# Exploring a minibinder for a PKD domain-containing protein

The target is a PKD domain-containing protein from Flavobacteriaceae.

Target sequence: MVIFSCSEDDANSFFDCLGESSVTHIRHEPNSENSLRVELEIEYNGEYSVSRVNWKYGDGNEGTGLTTNHTYSSPGTYKVEATVAINEGGSNCSFTKERSISVE

Starting minibinder: NEEELLLIKLKEAIEYLIKILKSSDDDDETDKIKLKKAYEKLARIIKKLSKNNIKIPKSMYKFLRRIYKQLQ

Folding the sequences together gives this model.
Amino acid sequence: MVIFSCSEDDANSFFDCLGESSVTHIRHEPNSENSLRVELEIEYNGEYSVSRVNWKYGDGNEGTGLTTNHTYSSPGTYKVEATVAINEGGSNCSFTKERSISVE
Amino acid sequence: NEEELLLIKLKEAIEYLIKILKSSDDDDETDKIKLKKAYEKLARIIKKLSKNNIKIPKSMYKFLRRIYKQLQ
């Protein structure tokens, strides 16, 4: 980002969206009946709403939604990535969160 | 030149903070330490820019304040 070449509105949108990223987190729990299955959720602690979540589970599979689950084919550590969109009214706010998650 | 170097360092500090935010767990003490270090680096660069009469967007100060509150 080149701050001095941006309009003030562009800079405001950028930093406001970083603020939303700072209060957004991936939560995960193992499934109690299948250790290869993980329950996933986006926790958003800001003032707006989450309009979309796209997941990449780290094994080539993908999903969508504020909550999701996935069953891995083998034990391992997977980098799970979520692309989150926040409804800020007049501006687009989208960012990526990631976690390394071990199954079994 | 000196101003150009400082702006490059600002860009790098922002990019690093974004990287930390991407993988940060707010309940993980190690991640809190990383976030604090990234915040402090950015704050120092912004202080130097201000001393050189380079205008800093109000939204950047607002964002820094928001991060500071999370580090308490």

All structures and binding outcomes here are computed predictions, with no experimental measurements behind them.

## S24→D/Q70→R

The binder's loop residue S24 only grazes target H25, while Q70, in helix 3, packs against and hydrogen-bonds to target S22. Swapping both is predicted to destabilize the complex, so the starting design remains the current lead.

D24 gains a salt bridge to target K97 and several hydrogen bonds, but neighboring D25 loses its salt bridge to target R27. R70 bonds to the target's S22 backbone without the old packing. These losses may outweigh the gains, though neither swap can be singled out.

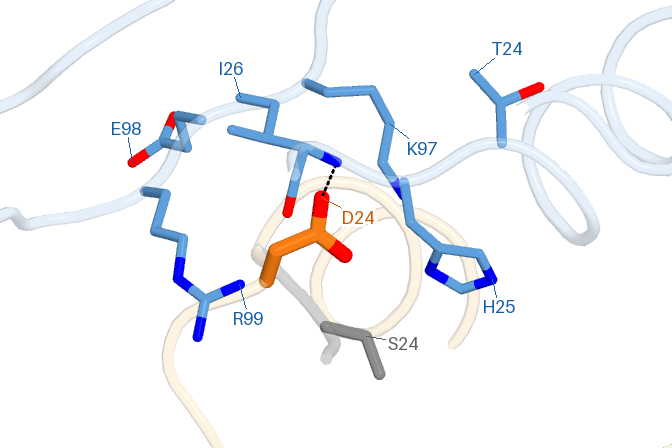
S24→D near target H25, I26, K97 and E98, with the old side chain gray, the new one orange and the target blue. In every panel, a dashed line is a polar contact in that particular model; a bond that most other predictions lack is treated as absent in the text.

## K22→F

In binder helix 1, K22 rests on target T96 and E98 and makes a backbone hydrogen bond with E98. The predicted effect of phenylalanine is negative, and the swap is dropped.

The backbone bond survives, but the ring lies against target L18, S21 and F95, and binder D25 again loses target R27. The cost may come from this local rearrangement more than from the ring itself.

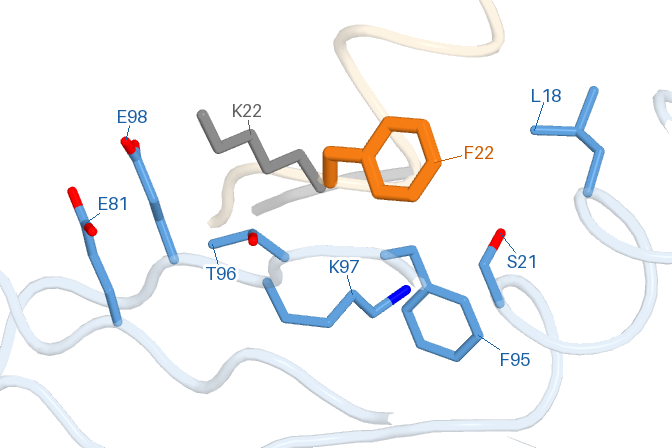
K22→F among target L18, S21, F95, T96 and E98.

## I18→L/R66→Q

Binder I18, in helix 1, packs on target F14 and L18. R66, in helix 3, contacts target G19 and forms a salt bridge with E20. This mutant is predicted to destabilize the complex severely and is discarded.

The new leucine keeps only target L18, and Q66 hardly reaches G19. Weakening the grip of both helices at once could explain the drop.

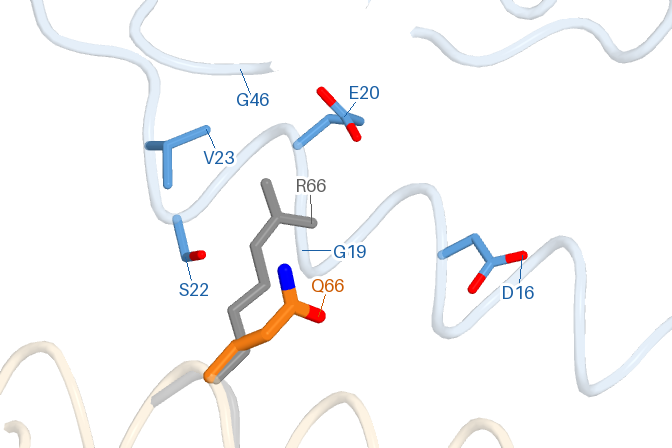
R66→Q near target G19, E20 and V23.

## D26→P

D26, in the binder's loop, sits against target H25 and pairs with target R27. Proline is predicted to stabilize the complex, and this mutant becomes the current lead.

P26 keeps the H25 contact but gives up the salt bridge, and binder R66 loses a hydrogen bond to target G19. Contacts don't explain the gain. Proline restricts backbone motion, so it may hold the loop in a favorable shape.

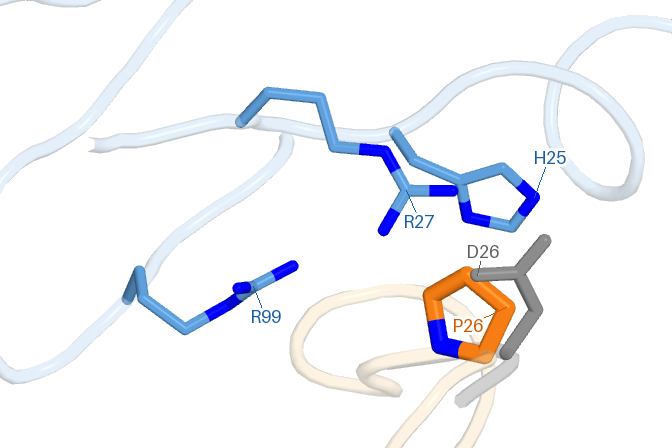
D26→P beside target H25, R27 and R99.

## K62→F/R66→L

These helix 3 swaps replace the binder's salt-bridge partners for target D16 and E20, respectively. The predicted effect is neutral, and the lead stays.

F62 finds no lasting contact, while L66 packs on target G19 and V23. Both bridges look dispensable here, perhaps because leucine's packing compensates. Losing the E20 bridge is therefore unlikely to be the whole explanation for I18→L/R66→Q.

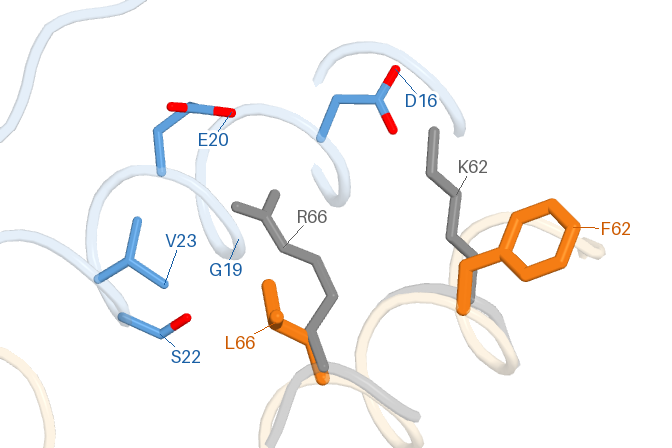
R66→L and K62→F facing target D16, G19, E20 and V23.

## S24→I/F63→L

The binder's S24 brushes target H25 and R99, and F63, in helix 3, covers target F15, L18 and G19. The predicted effect is positive, making this the current lead, with P26 retained.

I24 makes a backbone hydrogen bond to target R99, and L63 packs only on target L18. Binder S59 also gains a backbone bond to target N12. Isoleucine may steady the loop, or the smaller leucine may let helix 3 settle better; the paired swaps leave the credit unresolved.

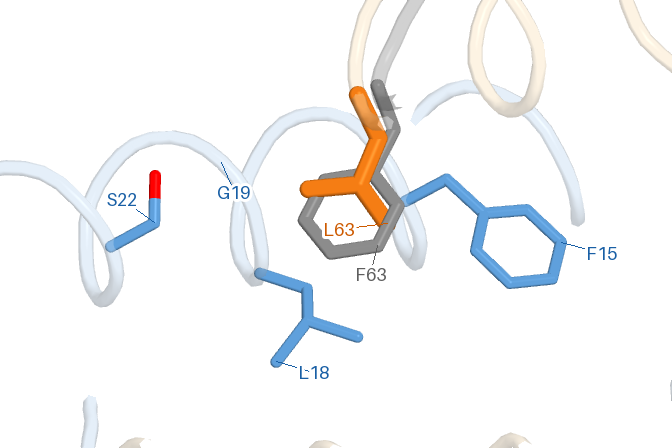
F63→L by target F15, L18 and G19.

## K22→I/S59→A

Binder K22 lies on target T96 and E98, while S59, in helix 3, hydrogen-bonds to target N12 and packs on N12 and F15. Predicted stability holds steady, so the lead is unchanged.

Both new residues keep their backbone bonds, and A59 keeps the packing. The serine hydroxyl seems to add little.

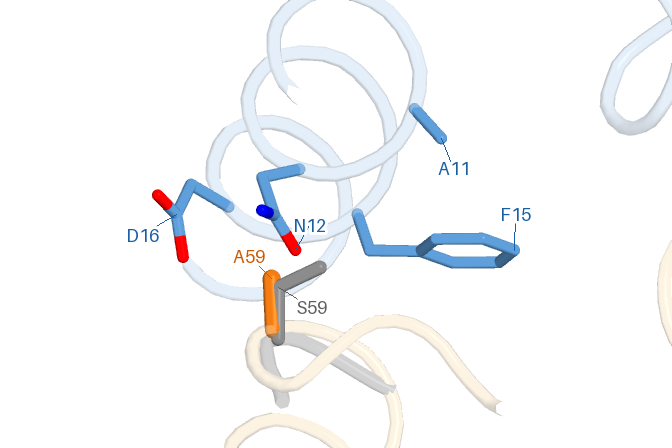
S59→A next to target N12 and F15.

## K11→V/S23→T

In binder helix 1, K11 has no consistent target partner and S23 touches target E98. The pair makes no appreciable predicted difference and is left out.

V11 reaches target M1 and F4, T23 only skims target E98, and binder K22 gains a salt bridge to E98. Added contacts evidently need not improve a design.

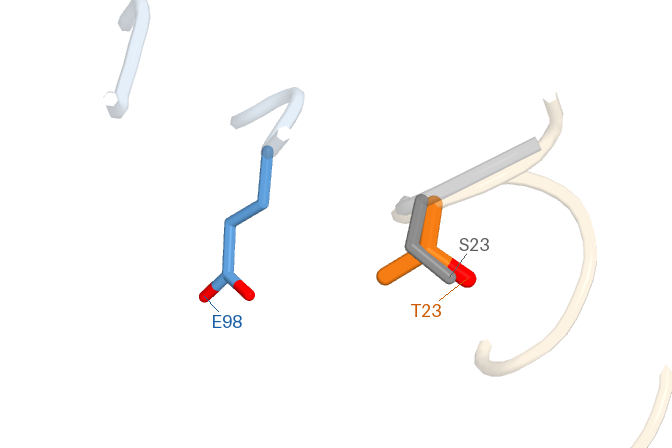
S23→T alongside target E98.

## I14→V/K58→R

I14, in binder helix 1, packs on target F14 and F15; K58, in helix 3, grazes target N12. This mutant is predicted to be about as stable as the lead, which stays.

V14 keeps both aromatic partners and adds target M1 and I3, while R58 remains peripheral. A slightly smaller branched side chain appears adequate for this hydrophobic patch.

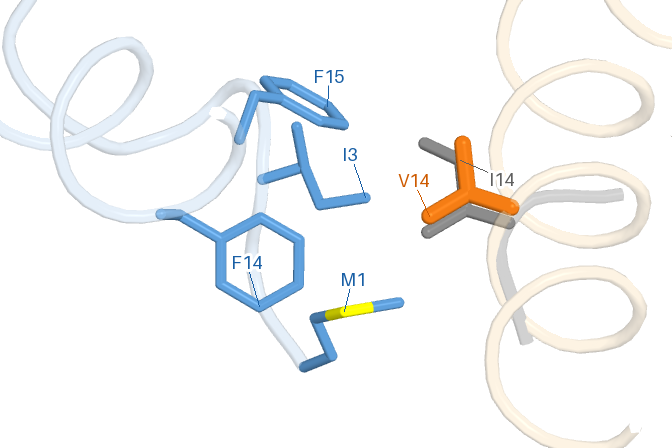
I14→V among target M1, I3, F14 and F15.

## K22→F/K62→A

Two binder lysines change: K22, on target T96 and E98, and K62, paired with target D16. The predicted effect is negligible, and neither swap is kept.

A62 loses contact with the target. F22 now lies along target T96, K97 and E98, unlike its earlier placement. Phenylalanine's effect may depend on the neighboring loop, which has since gained I24 and P26, although other positions differ too.

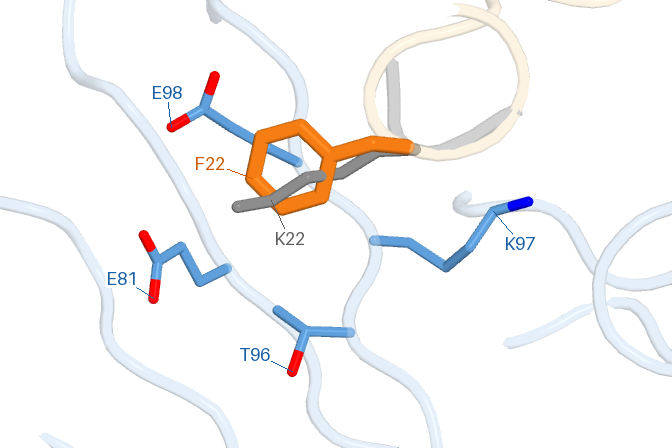
K22→F along target T96, K97 and E98.

## L10→K/D25→N

Binder L10 packs on target F4 from helix 1, and loop residue D25 forms a salt bridge with target R99. Together, the swaps leave predicted stability much the same and are set aside.

K10 loses F4, while uncharged N25 still rests on R99. Neither lost interaction seems essential.

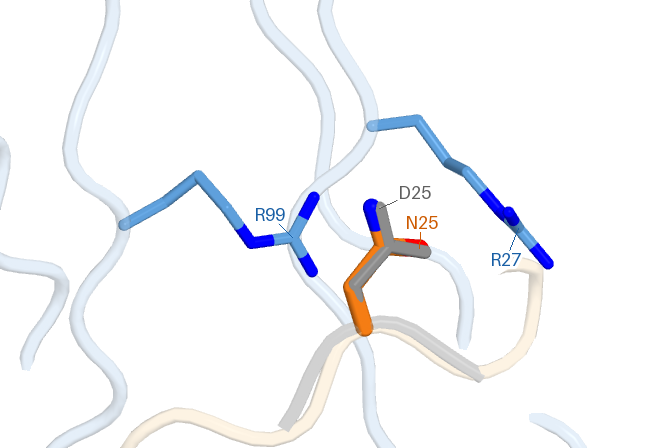
D25→N near target R27 and R99.

## K58→R

Binder K58, which makes only glancing contact with target N12, now changes alone. The predicted effect is neutral, so lysine stays.

Arginine carries the same charge and sits just as loosely, which probably leaves the target little to distinguish.

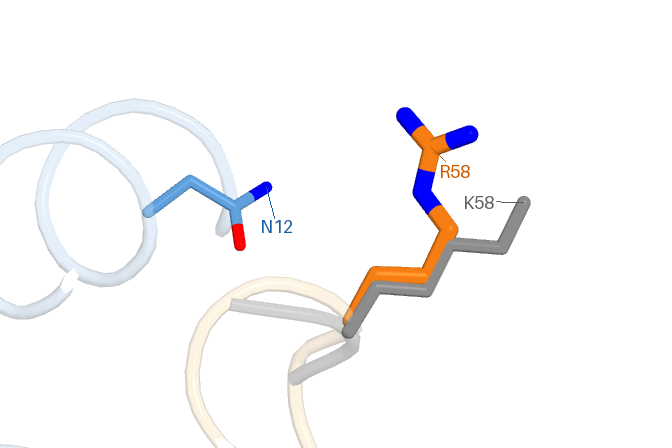
K58→R near target N12.

## L17→F/L63→E

Binder L17, in helix 1, just reaches target L18, while L63 packs against it. The predicted effect is strongly negative, and the lead keeps both leucines.

F17 makes no steady target contact. E63 shifts onto target F15 and brings negative charge close to target D16, and backbone bonds to target N12 and R99 disappear. An acid in this hydrophobic spot is a plausible culprit, but the bulkier F17 could also disturb the binder's own packing.

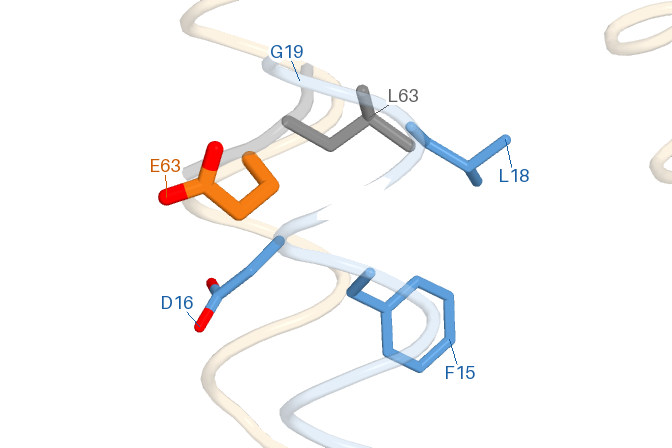
L63→E among target F15, D16 and L18.

## K22→I

On its own, this swap replaces the binder lysine resting on target T96 and E98. It is predicted to neither stabilize nor destabilize the complex, and is not adopted.

I22 loses T96 but keeps its packing and backbone bond with E98. That bond needs no particular side chain, which may explain the tolerance.

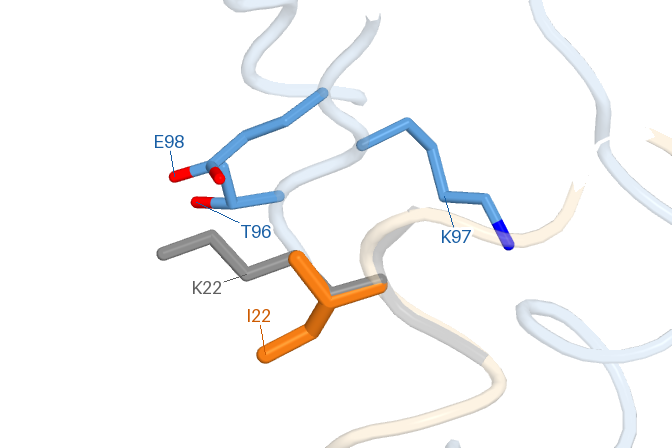
K22→I beside target T96, K97 and E98.

## L7→T

Binder L7 meets target F4 near the start of helix 1. With threonine, predicted stability is essentially unchanged, and the lead stands.

T7 still packs on F4, suggesting that this edge of the interface can manage with a smaller, more polar residue.

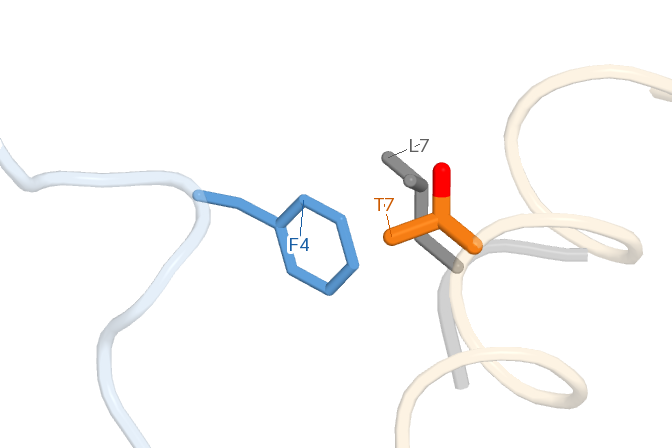
L7→T against target F4.

## K22→S/S59→G

Binder K22 packs on target T96 and E98, and S59 on target N12 and F15. Shrinking both has little predicted effect, so the lead carries on.

Both positions lose their packing but retain backbone hydrogen bonds, to E98 and N12 respectively. Binder P57 also picks up target F15. The main chain may do most of the work at these two sites.

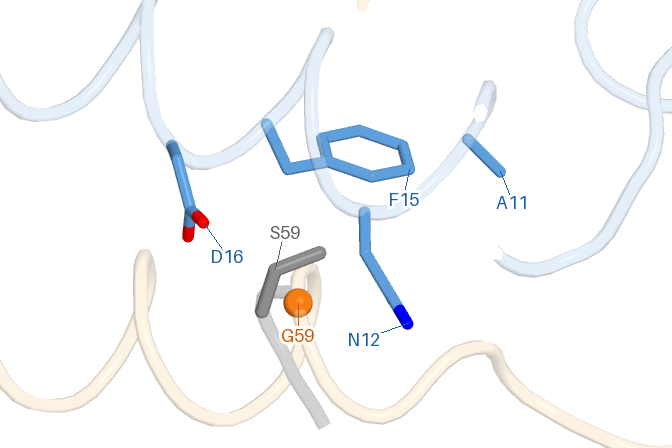
S59→G by target N12 and F15.

## E15→A

E15 sits in binder helix 1 without a regular target contact. The predicted effect of alanine is neutral, and it is not carried forward.

A15 is equally uninvolved, as expected for a position outside the interface.

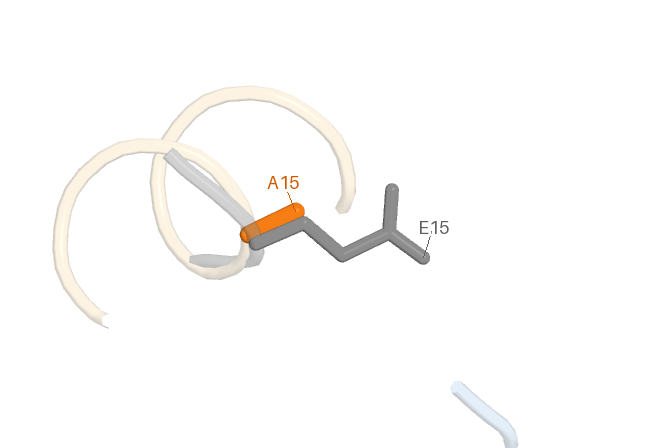
E15→A, with no target residue close enough to show.

## S23→T

Binder S23, which touches target E98, is swapped alone. Predicted stability stays level, and serine remains.

As before, T23 barely reaches target E98 and R99, while binder K22 gains a salt bridge to E98. The small changes may cancel out.

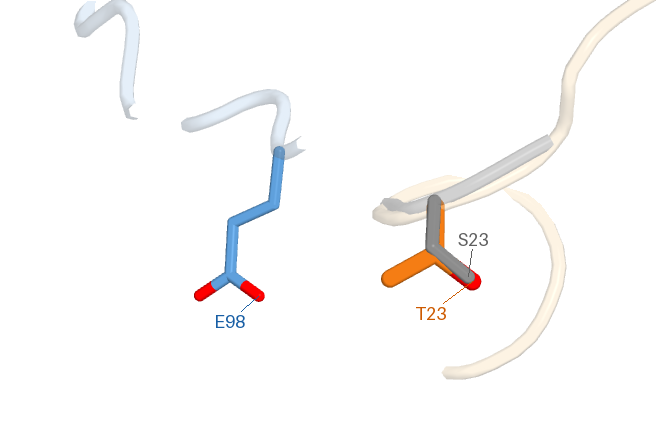
S23→T next to target E98.

## L17→V/L21→W

In binder helix 1, L17 grazes target L18, while L21 packs on target L18 and S22 and makes a backbone bond to K97. This mutant is predicted to destabilize the complex sharply and is rejected.

W21 keeps those partners, V17 has no steady one, and binder I24 loses its bond to target R99. These modest changes don't explain so large a drop. Tryptophan may crowd the site, or L17 may support the binder's fold: both mutants that replace it fare much worse, though neither isolates it.

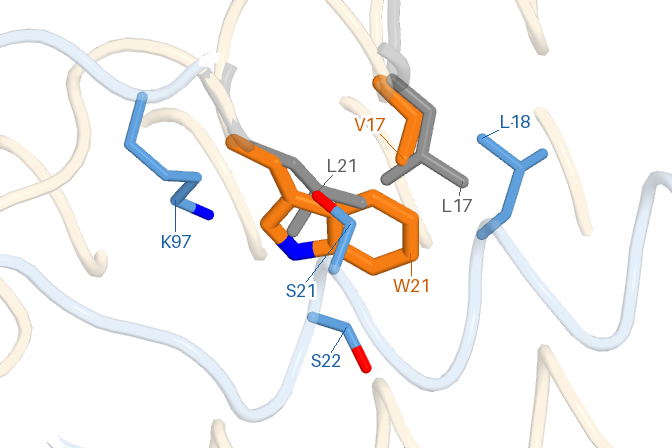
L21→W and L17→V near target L18, S22 and K97.

## What this target wants from a binder

The best design overall carries S24→I/D26→P/F63→L. It is predicted to form a more stable complex than the starting design, with a confidently modelled interface.

Final sequence: NEEELLLIKLKEAIEYLIKILKSIDPDDETDKIKLKKAYEKLARIIKKLSKNNIKIPKSMYKLLRRIYKQLQ

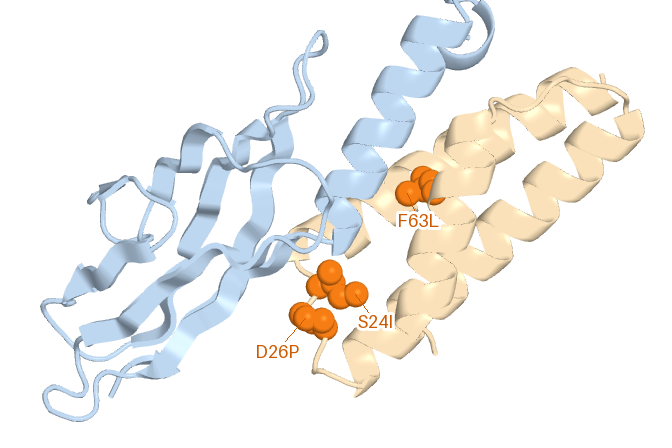
The final complex, with the target pale blue, the binder pale orange and the changed side chains as orange spheres.

The predictions favor a hydrophobic center of moderately sized side chains. Binder I14 and M60 meet target F15, with I14 also reaching F14, while binder I18, L21 and L63 gather around target L18. Valine is tolerated at binder position 14, and L17 looks worth preserving despite its minimal target contact.

Beside this center, the models favor backbone hydrogen bonds from binder positions 21, 22 and 24 to target K97, E98 and R99, and from position 59 to target N12. Positions 22 and 59 accept several side chains. In the binder's loop, proline at 26 is the only swap predicted to help on its own; isoleucine at 24 is favored together with leucine at 63.

Salt bridges from binder positions 25, 62 and 66 appear negotiable, although 66 may need a side chain that still packs on the target. The predictions argue most strongly against three combinations: I18→L/R66→Q, L17→F/L63→E and L17→V/L21→W. By inference, they favor keeping negative charge, extra bulk and lost packing away from the area around target L18.